Side-chain replacements in a minibinder for FliJ

The target is the flagellar protein FliJ from Parahaliea: MNGPLNTLIELAQKTCDSAGRNLAEEHQRSVQASDQLAALRQYRSEYAERMQAALRSGTDAATLANFRAFLQSLDQAIERARTGAEQQEKRVEGSRQQWRQERQRLSSFDTLANRQNQREQQQDRRRELLQNDEFTSNHSARLRLQAEQAEL

The starting binder is a helical miniprotein of 88 residues: MSERLRIYEEVLKELARRRGLDPEEMSPRELMDFAFRLAREREEEVKEVLRRRGFYPSASPPGLVLAAVLRAQGGSPEEIDEIFEKFE

The predicted pose of the binder on its target:
Amino acid sequence: MNGPLNTLIELAQKTCDSAGRNLAEEHQRSVQASDQLAALRQYRSEYAERMQAALRSGTDAATLANFRAFLQSLDQAIERARTGAEQQEKRVEGSRQQWRQERQRLSSFDTLANRQNQREQQQDRRRELLQNDEFTSNHSARLRLQAEQAEL
Amino acid sequence: MSERLRIYEEVLKELARRRGLDPEEMSPRELMDFAFRLAREREEEVKEVLRRRGFYPSASPPGLVLAAVLRAQGGSPEEIDEIFEKFE
Repeated sequence: MNGPLNTLIELAQKTCDSAGRNLAEEHQRSVQASDQLAALRQYRSEYAERMQAALRSGTDAATLANFRAFLQSLDQAIERARTGAEQQEKRVEGSRQQWRQERQRLSSFDTLANRQNQREQQQDRRRELLQNDEFTSNHSARLRLQAEQAEL
Repeated sequence: MSERLRIYEEVLKELARRRGLDPEEMSPRELMDFAFRLAREREEEVKEVLRRRGFYPSASPPGLVLAAVLRAQGGSPEEIDEIFEKFE
């Protein structure tokens, strides 16, 4: 096996593995961001129902104003979470593209290594056949000489 | 960090300890999930503890939830204080 090509494959494998770990980390962050957004939206829905129930039962102006102020603040937090999840998805896609590039580079090196191994194996077989032919030829010549001497 | 934010965090930690949880070992995400449960199931307990600390939220008892959410989003105390200055 060619030592320099093996070194390149080892380095490409390490780079590909690192890109894969980074992709996994970014995807985990994306899942966490999506879950947080869903929890906020659920809580917002529940709180809005409480406000509507308070309106139907009758409530004072100060209490209603506080319901509205909280919903506005919660909507701001929801918008921050939505924007953050969107940005996190972009980071996942960038990490996926980097991983694909490193995987393709590794595949290219593997292809070259296989071609090199095939050529080396063919050369080894050819050398072995030549050595065997030389041995067989010398052995056969020795046997023929012995057989000729036995006939007189 | 504002007095309001400190009170919200202290109350959240106190309520966690009442249930046998260790708030110092809880992540910001775990604290947020806990805050959601408190707001849904134990609103009057939350109000009582806040009142004992001299904090009288009108119809804004979910301020504790908002603080926990903003912390889980990675907000700094300064960023959170700015939001609470708009939110009474």

The site spans two helical stretches of FliJ, where L40, Y43, Y47 and F70 offer hydrophobic surface beside the charged E46 and R50. The binder meets it mainly through helices 2 and 4, with a contribution from helix 5. All structures here, and all judgments of whether a change strengthens or weakens binding, are computed rather than measured. Each design makes replacements in the baseline, the best binder so far.

The first design, R29T with Q73F, is predicted to be harmful. Binder R29 only grazed the target, while binder Q73 hydrogen-bonded to the backbone of target A77, which a phenylalanine side chain cannot do. No reliable binding arrangement emerges, so the cause stays uncertain.

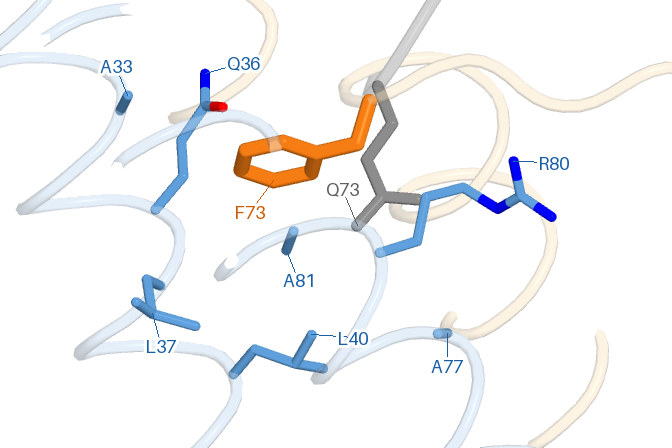
Q73F near target Q36, L40, A77 and R80, with the old side chain gray, the new one orange and target residues blue. The close-ups each come from a single predicted structure, whose polar contacts are dashed; some don't hold up in repeat predictions, and the text doesn't count them.

A39I ranks lower. The alanine, in binder helix 2, bonded through its backbone to target R50. A bulkier, branched side chain may obstruct that close approach, though the new complex is too uncertain to show it.

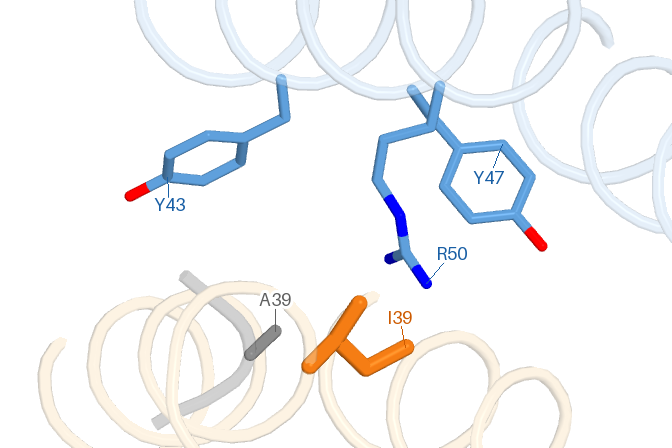
A39I beside target Y43, Y47 and R50.

A39R with P62R is predicted to diminish binding. Binder P62, in helix 4, rested against target Y47 and F70. Two long cations near target R50 could cause crowding or repulsion, but the binder cannot be placed with confidence.

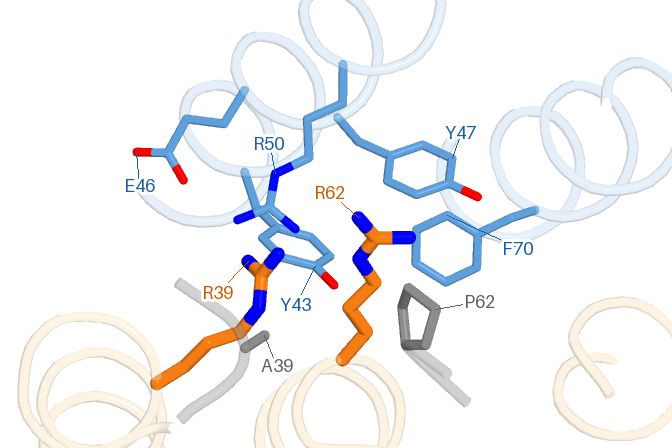
P62R and A39R among target Y47, R50 and F70.

R40M with F87T is predicted to be helpful and becomes the baseline. In helix 2, binder R40 formed a salt bridge with target E46; methionine instead lies against target Y47 and R50, its backbone bonding to the latter. In helix 5, threonine trades the phenylalanine's packing on target A69 and F70 for contact with target S73 and a hydrogen bond to target Q76. The whole binder shifts, bringing the backbone of its D33 into a bond with target Y43. Either replacement could drive the gain.

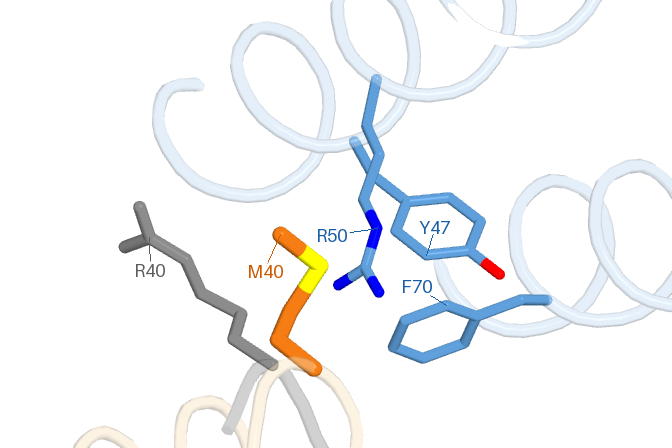
R40M with target Y47, R50 and F70, the old binder laid onto the new pose.

A72V is predicted to be harmful. This helix 4 alanine scarcely reached target Q36, whereas valine packs against it. Meanwhile, binder R29 loses a salt bridge to target D35, and binder G74 a backbone bond to target R80. The added bulk may nudge those partners apart.

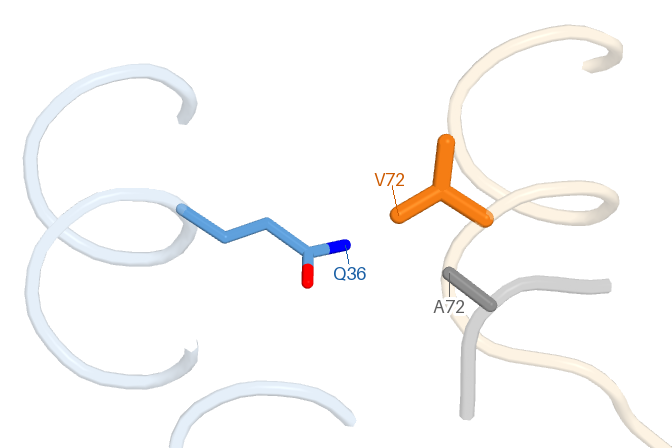
A72V next to target Q36.

P62K is predicted to boost binding greatly and is carried forward. Proline touched only target F70. Lysine keeps that contact and adds hydrogen bonds to target Y47 and the backbone of target N66. It probably suits this spot because its carbon chain can lie along an aromatic ring while its amino group reaches polar atoms beyond.

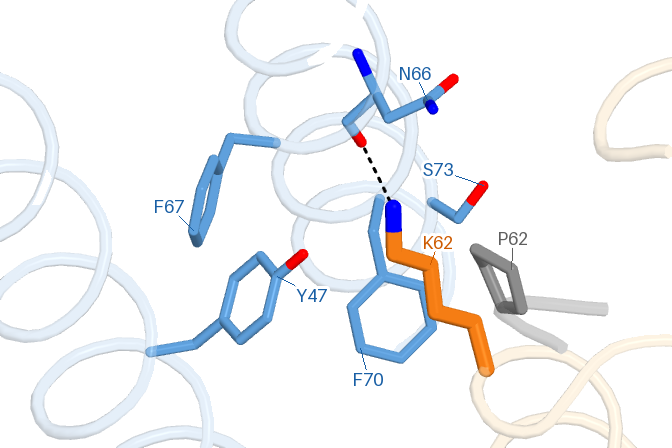
P62K amid target Y47, N66 and F70.

D33N ranks far lower. Like aspartate, asparagine at this helix 2 position bonds to target Y43 through both backbone and side chain, so the local contacts do not explain the drop. Elsewhere, bonds from binder K62 to target Y47 and from binder Q73 to target R80 disappear, suggesting that removing the charge alters how the binder sits.

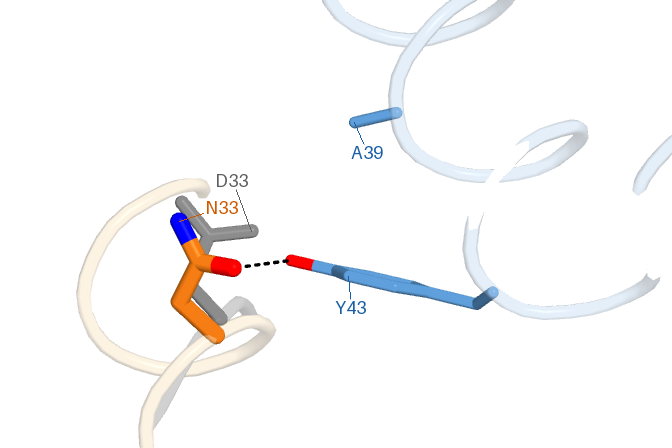
D33N beside target A39 and Y43.

D33S is predicted to be very harmful. Serine makes no lasting contact with the target, so both of the aspartate's bonds to target Y43 go, as does the bond from binder K62 to target Y47. Serine may be too short, though the asparagine result suggests that reach alone is insufficient.

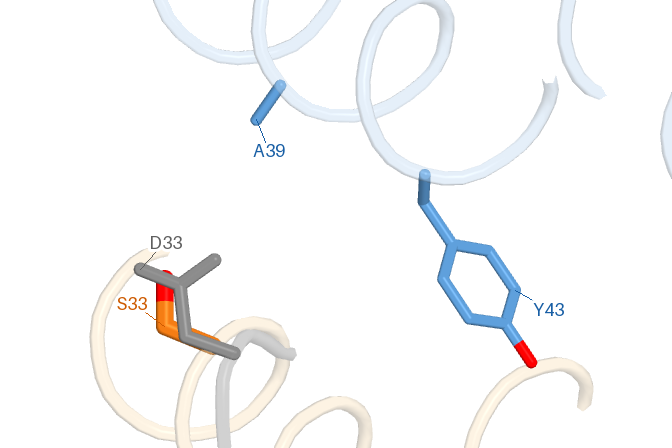
D33S with target A39 and Y43.

M32I with M40I is predicted to diminish binding sharply. Binder M32 covered target Q36, L40 and Y43, and binder M40 covered target E46, Y47 and R50. With isoleucines, no dependable complex appears. Branching next to the backbone may fit helix 2 less well than flexible methionine, at either position or both.

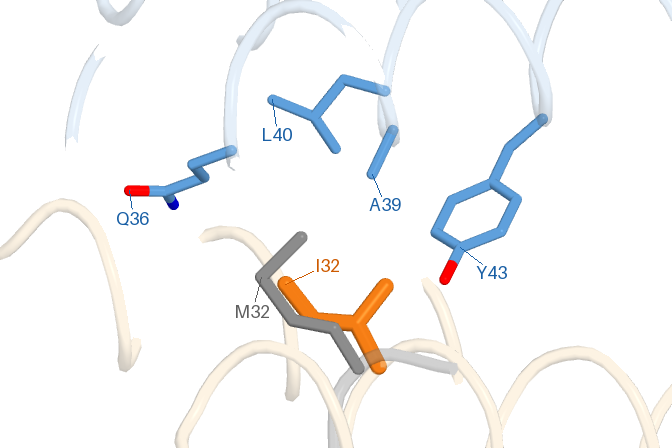
M32I near target Q36, L40 and Y43.

M32L with T87L ranks much lower. Binder L32 touches the same three residues as methionine did but loses a backbone bond to target Y43. Binder L87 leans on target S73 without the hydrogen bond that threonine makes to it in the baseline. Lost polar contacts may be the cost, but the two effects cannot be separated.

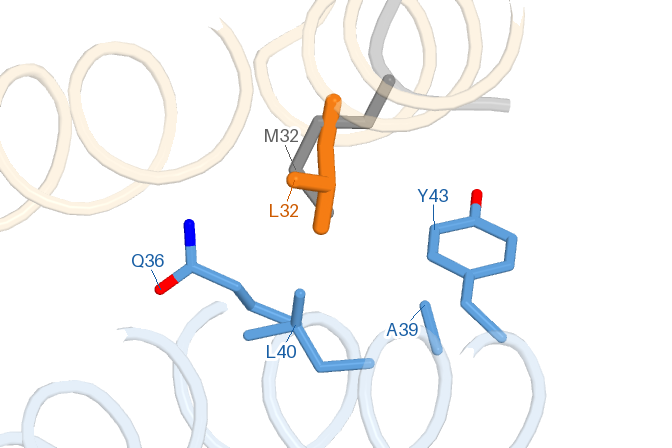
M32L facing target Q36, L40 and Y43.

K62Y with L64Y is predicted to be strongly harmful. Binder Y62 packs against target Y47 and F70 but makes neither of the lysine's hydrogen bonds, a plausible source of the loss. Binder position 64 has no stable target contact before or after, although a tyrosine there could disturb the binder's own fold.

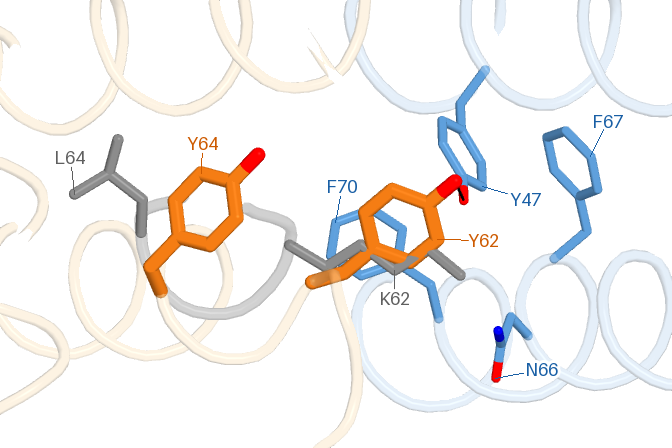
K62Y and L64Y with target Y47, N66 and F70.

D33I with T87N ranks far lower. Binder N87 keeps the bond to target S73 and adds packing on target F70 and a bond to its backbone. Binder I33, however, loses hold of target Y43. The earlier single replacements of D33 make that the likelier cause.

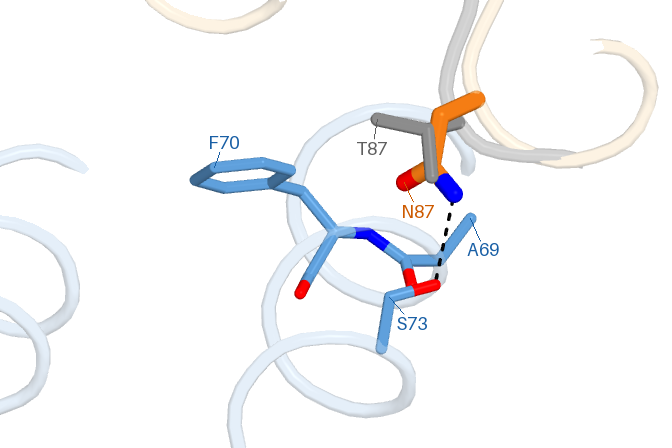
T87N near target A69, F70 and S73, the old binder laid onto the new pose.

V69I with I83Q is predicted to boost binding, and both replacements enter the baseline. At binder position 69, in helix 4, isoleucine meets target L40 as valine did, perhaps filling the space better with its extra carbon. Binder I83 only brushed target R80, and glutamine brushes target Q76 and R80, a polar setting that may suit it. The contacts change too little to assign the credit.

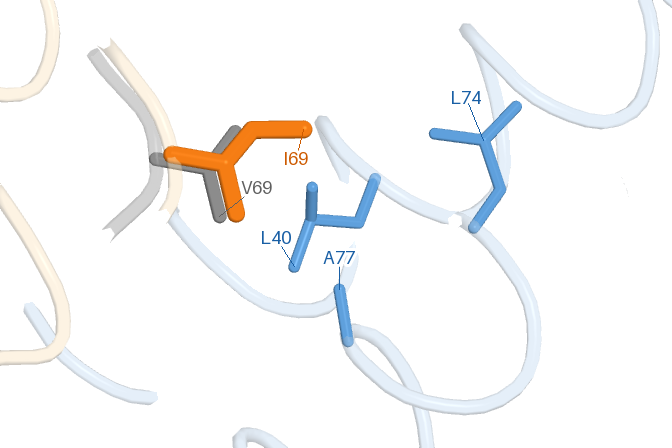
V69I beside target L40, L74 and A77.

D33E with F36M is predicted to be very harmful. Glutamate keeps the negative charge but rests on target A39 instead of bonding to target Y43. Binder F36 lay against target Y43 and E46, whereas methionine meets target A39 and Y43. Even conservative replacements may upset the geometry around this tyrosine.

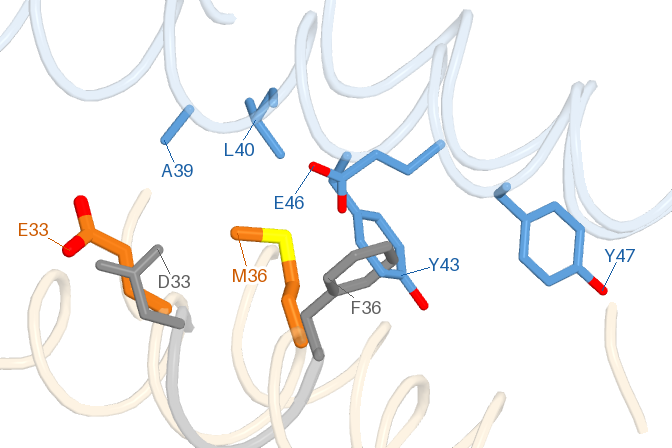
F36M and D33E among target A39, Y43 and E46.

E43K with I69V ranks lower. Binder E43, in helix 3, formed a salt bridge with target R50. Lysine finds no steady partner, and binder R37 now lies close to the like charge of target R50. The restored valine still touches target L40, so poorer electrostatics, looser packing or both could be responsible.

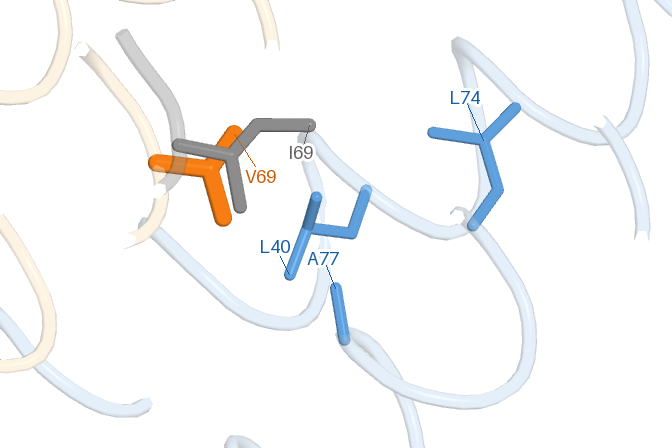
I69V beside target L40, L74 and A77.

K62P with L70D is predicted to diminish binding greatly. Proline retains contact with target F70 but gives up the lysine's packing and hydrogen bond with target Y47, consistent with the earlier preference for lysine. Binder L70 hardly reached target R80, and aspartate makes no stable contact, leaving its share unclear.

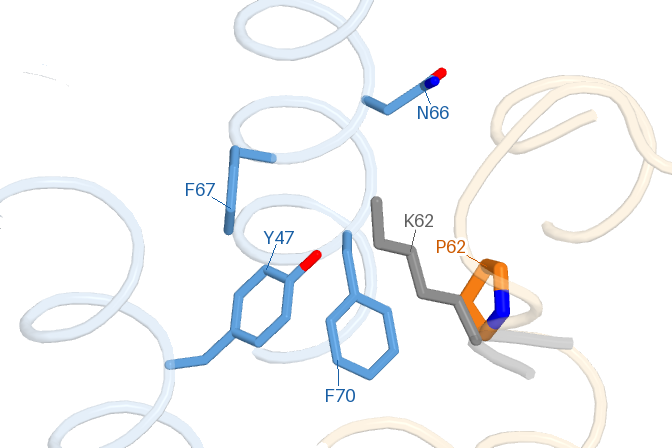
K62P amid target Y47, N66 and F70.

R37H with K62N is predicted to be harmful. Histidine, in helix 2, loses the arginine's salt bridge to target E46. Asparagine still bonds to target Y47 and touches target F70, but no longer packs against the tyrosine. Keeping that bond may explain why the drop is smaller than in the designs with tyrosine or proline here.

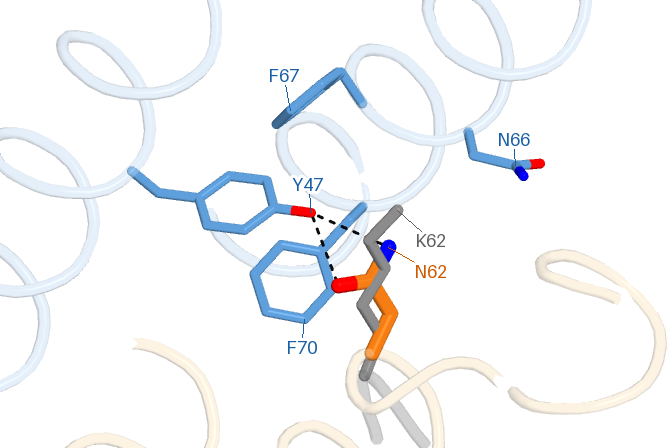
K62N with target Y47, N66 and F70.

F36Q with T87Q ranks much lower. The binder gives up the ring that covered target Y43 and E46 and the hydroxyl that bonded to target S73. No trustworthy placement results, so what the glutamines do is unknown.

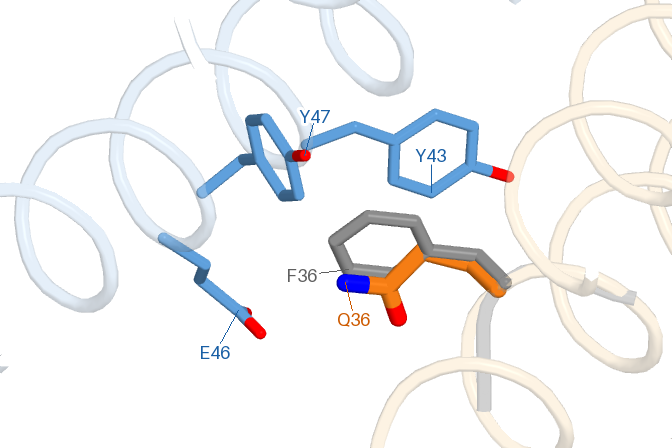
F36Q near target Y43, E46 and Y47, the variant laid onto the earlier design's pose.

M40Q is predicted to be strongly harmful. Methionine lay across target E46, Y47 and R50, with a backbone bond to the arginine; glutamine makes only a hydrogen bond to target E46. The side chains are similar in length, which suggests that this position needs nonpolar packing despite its charged neighbors.

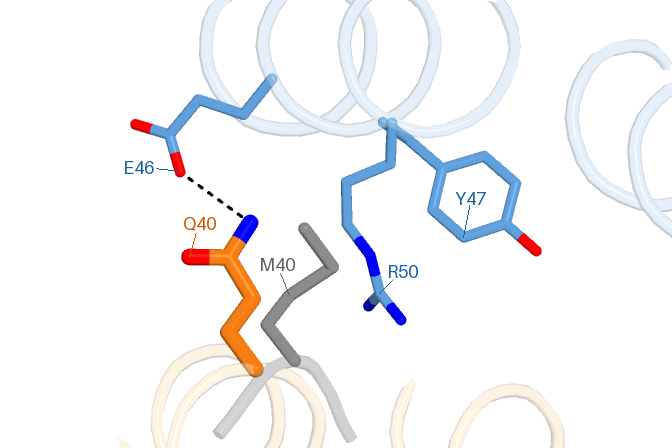
M40Q facing target E46, Y47 and R50.

The best design carries R40M, P62K, V69I, I83Q and F87T, and ranks far higher than the start, with a confidently predicted interface: MSERLRIYEEVLKELARRRGLDPEEMSPRELMDFAFRLAMEREEEVKEVLRRRGFYPSASPKGLVLAAILRAQGGSPEEIDEQFEKTE

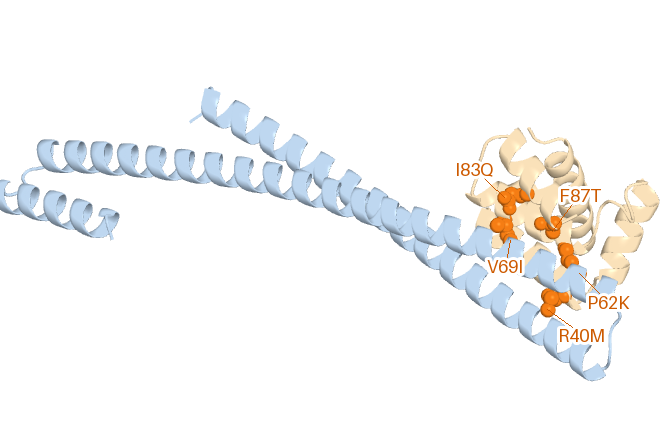
The final complex, with the target pale blue, the binder pale orange and side chains that differ from the start as orange spheres.

The predictions favor a binder that covers target L40, Y43, Y47 and F70 while hydrogen-bonding to both tyrosines. Single replacements give the clearest evidence: the binder does best with aspartate at 33 for target Y43, flexible, nonpolar methionine at 40 for target Y47 and R50, and lysine at 62 for target Y47 and F70. Paired replacements more tentatively support binder M32, F36 and I69 for packing, binder Q73 and T87 for hydrogen bonds, and binder R37 and E43 for salt bridges to target E46 and R50, respectively.

The predictions disfavor added bulk at binder positions 39 and 72, a polar side chain at 40, and even a close substitute for the aspartate at 33. Extra packing that comes at the expense of existing hydrogen bonds is generally predicted to weaken binding to this target.